# Minibinder edits against a bacterial glyoxalase-like domain protein

The target is a bacterial glyoxalase-like domain protein.

Target sequence: MQLTTPLPAVADLERSFRFYRGLFEQEAVLDLGGNLSLSGGFALQQDFDRLAGIPKDSVMRRSNNMELYFETEDFDGFVARLSARKDIDYAHPPRKHPWQQRAVRIYAPDGQLIEVGESMRTIARRFHEEGRRPRRSPH

Starting binder: GRGRRREVTLDLDVIARSRTSGGLISQTIRARLILTPEYVSIVLTRLDDVEYSEEDEEELKIQARIDVLYAAKRLTPQVER

The predicted pose of the binder on its target:
């Protein structure tokens, strides 16, 4: 069994595409009309209730039961771009985790929760370079 | 309030891609974590005798820390219940 395409439900495909392209550098890979695949390996689905055959009002905003997670090599630049806009819906402001990773959570236009953090590889290199010799390393 | 200190031990199958061969390499590594609201401390101990080149050993150590940091992220709640 293979996981292929996470599929956020969106009310306005063009608006959502501008959001993901503008903030997350996502490019369109395949446009099917009403469904747009993005370079990050997920797709945007307009009219999700009709596609899935479920009630329209059962398509929930801000369910907070899943998140998309992105990493950036330029967290300061990303935060500056968020701050320059008046339409960003923050779940929480930028925070620094105890493992020294900064991260922020926002909502997409249709209420999907998104976390953006500093590259974990960058944080890991910092720990590796500052790491002490393991006291219990078997040889 | 003052944050709590947790100690966590994880045995990990760390998998990385060799920069020299392009193939997959792996080691079994024990990570001991001290988790507090203010910091995370990580100590790694290799559990197997599988040896690679210095370049590949470096990559495995970095990947081990990546794996542990993601674990710490999932183990460290922002609000205590």

All structures and binding outcomes here were computed, not measured.

## 1. Y39E, I42K and E58D

In the binder, Tyr39 grazed the target's Pro98, Ile42 lay against Phe127, and Glu58 hydrogen-bonded to His128. Together, these edits made predicted binding far worse. The mutant could not be placed reliably on the target. A charge beside Phe127 may have been costly, but no edit was isolated.

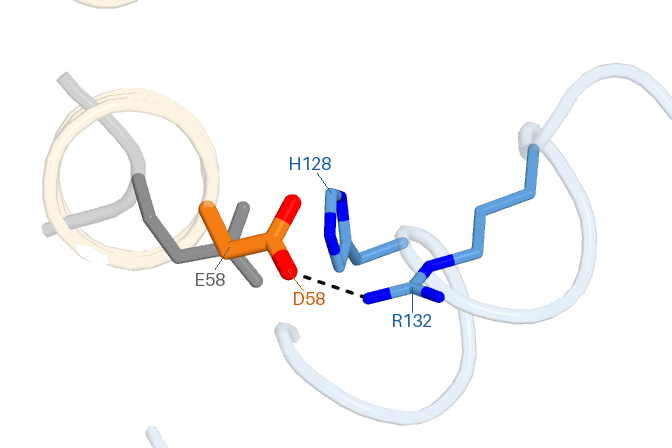
E58D near target His128 and Arg132, with the old side chain gray, the new one orange and target residues blue. The close-ups each come from a single predicted structure, whose polar contacts are dashed; the text goes by what most predictions agree on, which may be fewer bonds.

## 2. K73T

The binder's helical Lys73 touched target Tyr69 and Trp99, hydrogen-bonded to Gln101 and formed a salt bridge with Glu115, close to Arg105. With K73T, the binder was expected to bind less well. Threonine kept only the Trp99 contact, probably lacking the reach and charge for the polar partners.

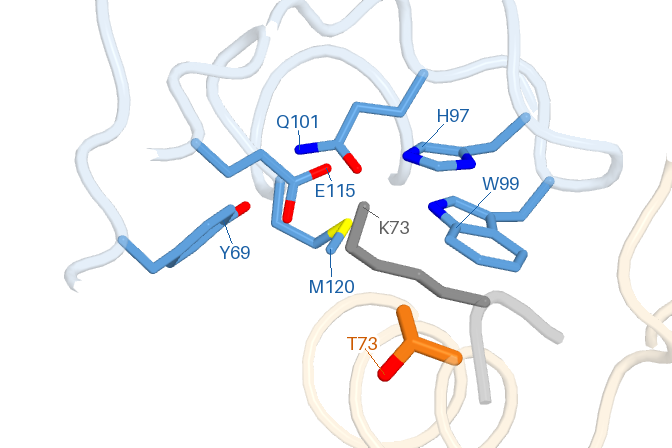
K73T with target Tyr69, Trp99, Gln101 and Glu115.

## 3. Y70R

Binder Tyr70 rested on the target's Tyr69 and Met120 and hydrogen-bonded to Glu71. Swapping in arginine left an about equally good binder in the model. Arg70 still touched Met120 and formed a salt bridge with Glu71, perhaps offsetting the lost ring contact. The template, the best design so far, stayed unchanged.

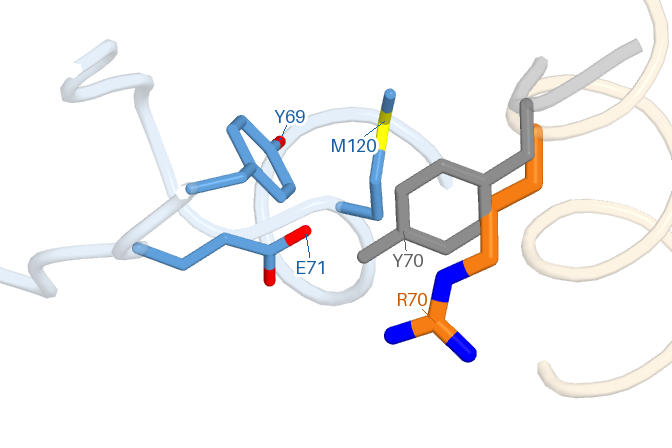
Y70R with target Tyr69, Glu71 and Met120.

## 4. L69F and T76S

Binder Leu69 sat among the target's Trp99, Met120, Ile123, Ala124 and Phe127, while Thr76 touched Trp99. The pair's predicted affinity fell below the template's. Phe69 kept leucine's partners, but Ser76 made only glancing contact, and binder Ile42 lost target Phe127. Either crowding by the ring or threonine's missing methyl could have been responsible.

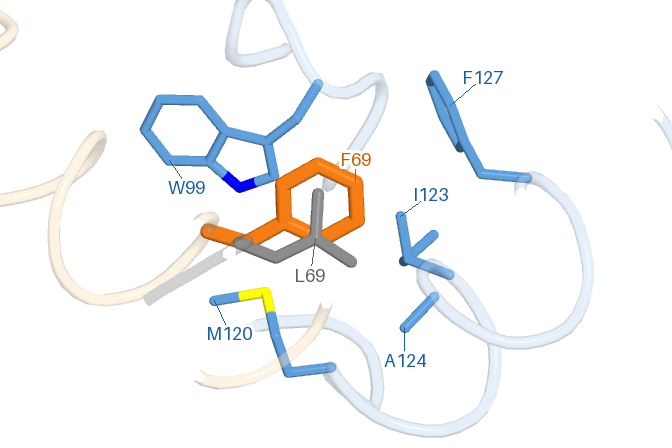
L69F with target Trp99, Met120, Ile123, Ala124 and Phe127.

## 5. E59D and T76Q

Binder Glu59 formed a salt bridge with target Arg121, and Thr76 leaned on Trp99. The predicted effect of these edits was stronger binding, and both entered the template. Asp59 lost the bridge, though binder Gln63 now hydrogen-bonded to Arg121. The longer Gln76 reached target Pro98 as well as Trp99, a plausible but unisolated source of the gain.

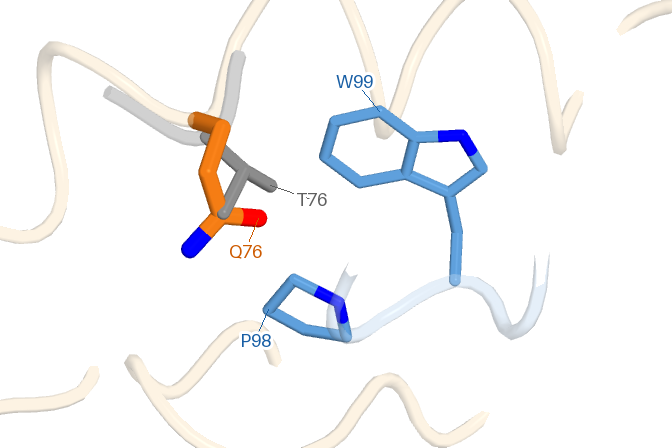
T76Q with target Pro98 and Trp99.

## 6. R46K

Arg46, on the binder's third strand, had no lasting contact with the target. Modelled binding worsened with R46K. Lys46 made no steady contact either, yet binder Val40 lost its backbone hydrogen bond to target Pro98. The contacts did not explain how this edit caused that.

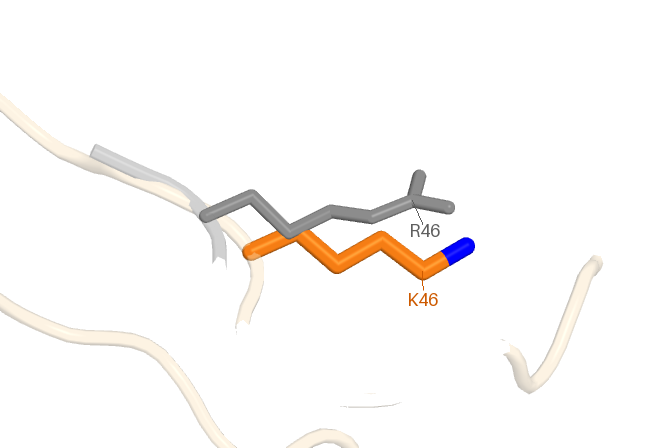
R46K, with no target residue close enough to draw.

## 7. I66K

Binder Ile66 lay against Met120, Arg121 and Ala124 on the target's helix. With lysine there, the mutant was predicted to bind far worse. Lys66 lost Ala124, and the binder moved, giving up its backbone bond to Pro98 and some contact with His128. A positive charge beside Arg121, replacing a compact hydrophobic group, was probably unfavorable.

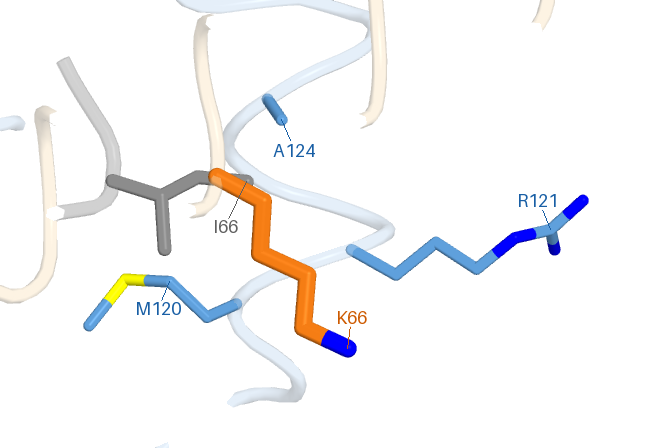
I66K with target Met120, Arg121 and Ala124.

## 8. R65Y

Binder Arg65 stretched across the target's Ala124, Phe127 and His128. Swapping in tyrosine gave a stronger predicted binder, which became the template. Tyr65 touched the same residues, while binder Ile62 picked up Ala124 and Leu69 regained Trp99. An aromatic ring likely suited this largely aromatic patch better than a flexible, charged chain.

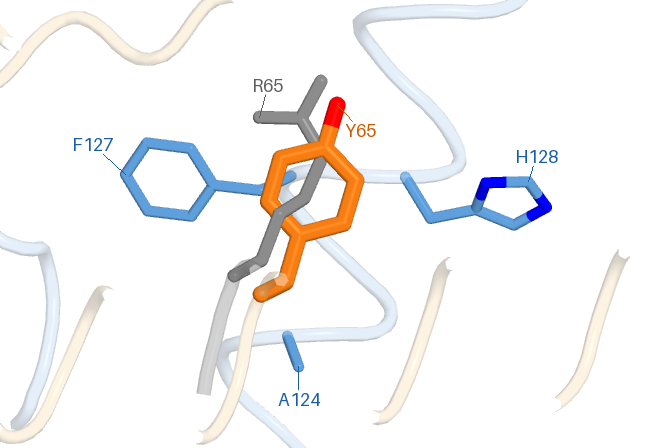
R65Y with target Ala124, Phe127 and His128.

## 9. R46K

R46K was retried with Tyr65 in place, where binder Arg46 still lacked a steady target partner. Computed affinity stayed near the template's, and the edit was not kept. Lys46 also remained uninvolved, suggesting that the earlier penalty was indirect or reflected variation between predictions.

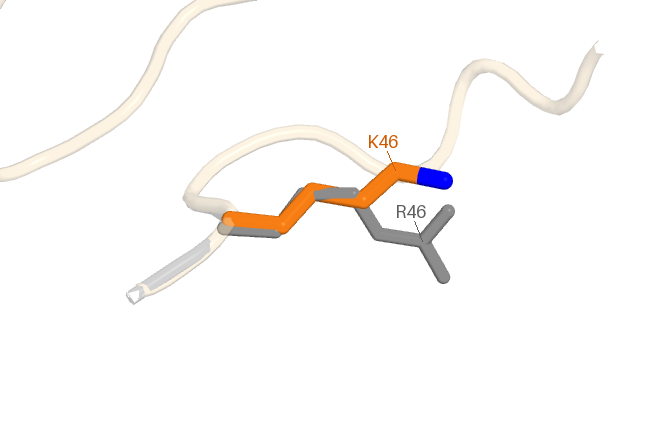
R46K, with no target residue within drawing range.

## 10. Y70R

In this template, binder Tyr70 hydrogen-bonded to target Glu71 and touched Met120. The predicted effect of Y70R was binding neither stronger nor weaker, so tyrosine stayed. This time arginine only brushed those partners, implying that modelled binding depended little on the exact contacts at this position.

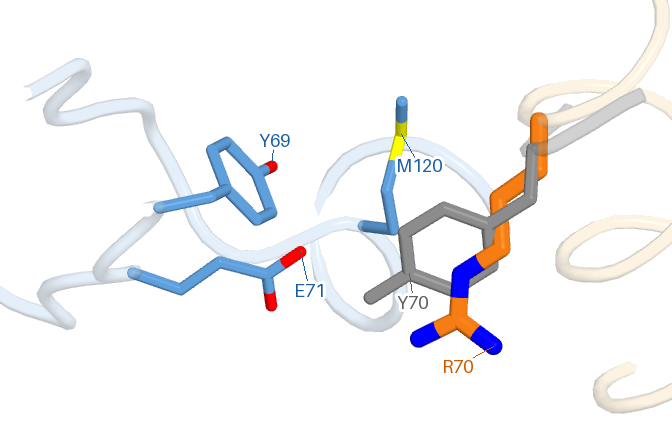
Y70R beside target Tyr69, Glu71 and Met120.

## 11. I62Q and L69K

Binder Ile62 touched target Arg121, Ala124, Arg125 and His128, while Leu69 filled the hydrophobic patch between Trp99 and Phe127. Predicted binding worsened sharply under these edits. The binder docked differently, and neither new residue held a target contact. Making both side chains polar probably removed the interface's nonpolar core, though their shares could not be separated.

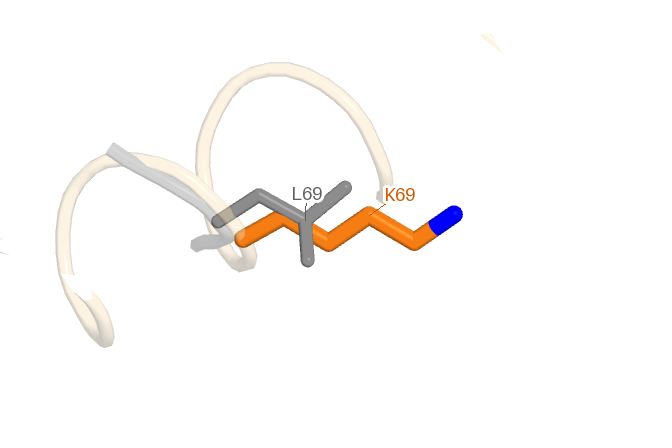
L69K, with the old binder laid onto the new pose and no target residue close enough to draw.

## 12. R46K, D59E and K61T

Binder Arg46 and Asp59 had no persistent target contacts, and Lys61 touched target His128. With all three edits, the binder was expected to bind better, and this mutant became the template. Glu59 restored the salt bridge to target Arg121, Thr61 kept His128, and Lys46 stayed uninvolved. Binder Val40 also reached target Phe127, and Lys73 regained Tyr69 and Gln101. Glutamate's extra reach may have helped, but it was not tested alone.

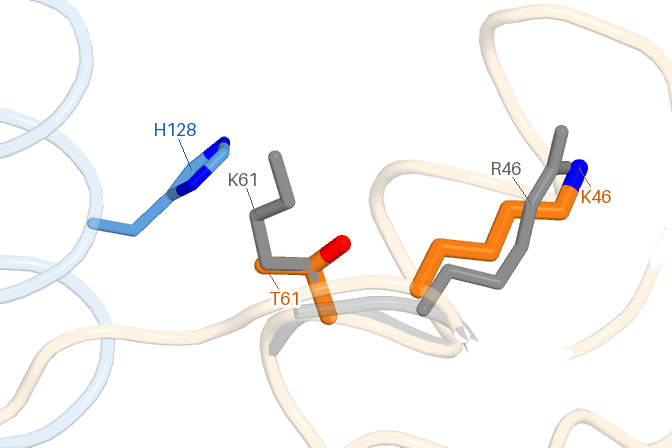
K61T and R46K, with target His128.

## 13. L69N and Y70K

Binder Leu69 occupied its hydrophobic patch, and neighboring Tyr70 engaged target Glu71 and Met120. Swapping in asparagine and lysine left a much weaker predicted binder. Asn69 retained only target Phe127, and Lys70 only Met120. Since position 70 had tolerated arginine, losing leucine's nonpolar surface was the likelier cause.

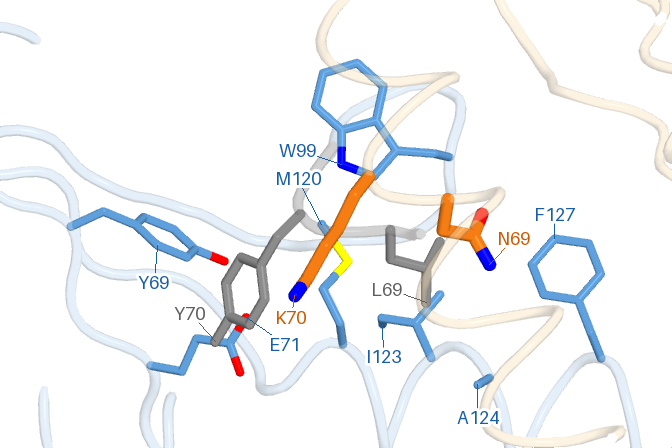
L69N and Y70K with target Tyr69, Glu71, Trp99, Met120, Ile123, Ala124 and Phe127.

## 14. E38Q, E58D and I62Y

Binder Glu38, in a loop, skimmed target Pro98; Glu58 touched His128; and Ile62 touched Arg121 and His128. The mutant's modelled affinity was lower than the template's. Gln38 changed little, Asp58 bonded to target His128 and Arg133, and Tyr62 hydrogen-bonded to Arg125 and the backbone of Arg121. However, binder Glu59 lost its salt bridge, and Val40 lost target Phe127. The added polar bonds apparently did not compensate, though no single edit could be blamed.

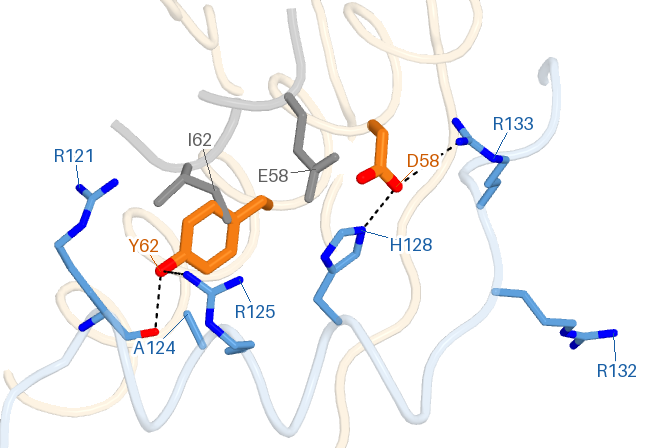
I62Y and E58D with target Arg121, Arg125, His128 and Arg133.

## 15. Y65I

Binder Tyr65 covered the target's Ala124, Phe127 and His128. The expected effect of Y65I was weaker binding. Isoleucine reached the same partners, but binder Val40 lost its backbone bond to target Pro98. Together with R65Y, this suggested that the patch favored a broad ring over hydrophobicity alone.

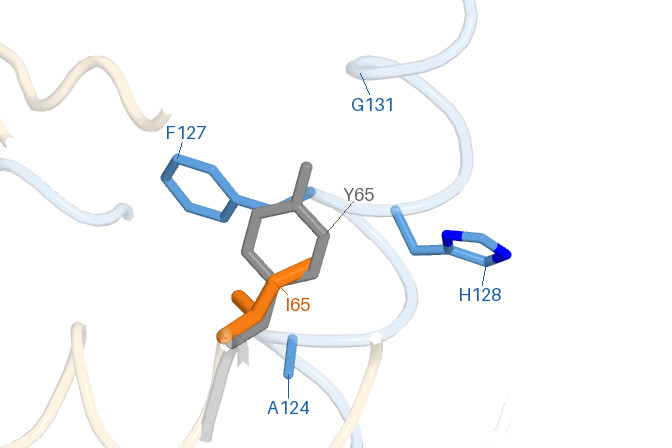
Y65I with target Ala124, Phe127, His128 and Gly131.

## 16. V40F

Val40, on the binder's third strand, touched target Pro98, Trp99 and Phe127 and formed a backbone hydrogen bond with Pro98. Computed binding worsened greatly with V40F. Phe40 kept the two aromatic partners but lost Pro98 entirely. Its bulk probably pushed the strand away from the target's loop.

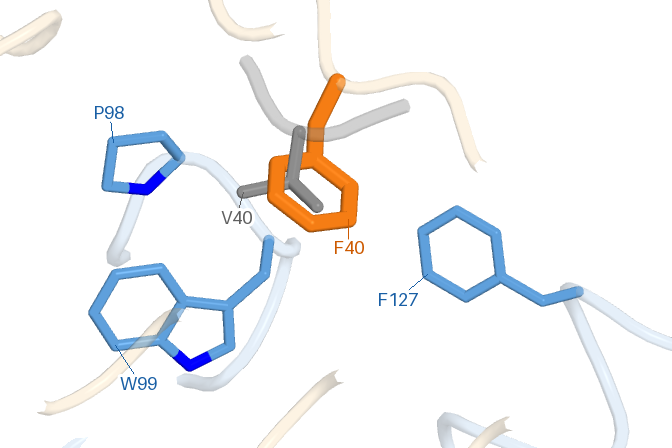
V40F with target Pro98, Trp99 and Phe127.

## The final design

The best design was mutant 12, carrying R46K, K61T, R65Y and T76Q relative to the start. It was predicted to bind far better than the starting binder, with a confidently modelled interface.

Final binder: GRGRRREVTLDLDVIARSRTSGGLISQTIRARLILTPEYVSIVLTKLDDVEYSEEDEEELTIQAYIDVLYAAKRLQPQVER

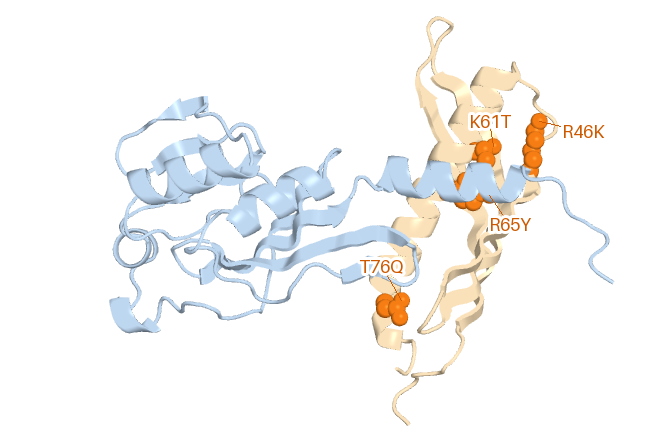
The final complex, with the target pale blue, the binder pale orange and side chains that differ from the start as orange spheres.

## What this target wants

The predictions favored a nonpolar core against the target's Trp99 and its helix from Met120 to His128. In the binder, that meant leucine at 69, isoleucine at 62 and 66, and tyrosine at 65 against target Phe127 and His128. Beside these, a compact Val40 preserved the backbone bond to target Pro98, and Ile42 touched Phe127.

At the rim, the predictions favored binder Lys73 reaching target Gln101 and Glu115. Glu59, paired with target Arg121, and Thr61 and Gln76 appeared in improved mutants, but only alongside other edits. Binder position 70 accepted tyrosine or arginine, and lysine at 46 offered no benefit alone.

The models argued against phenylalanine at binder position 40, lysine at 66, isoleucine at 65 and threonine at 73. Polar replacements at 42, 62 and 69 also accompanied large predicted losses, although always in combined mutants.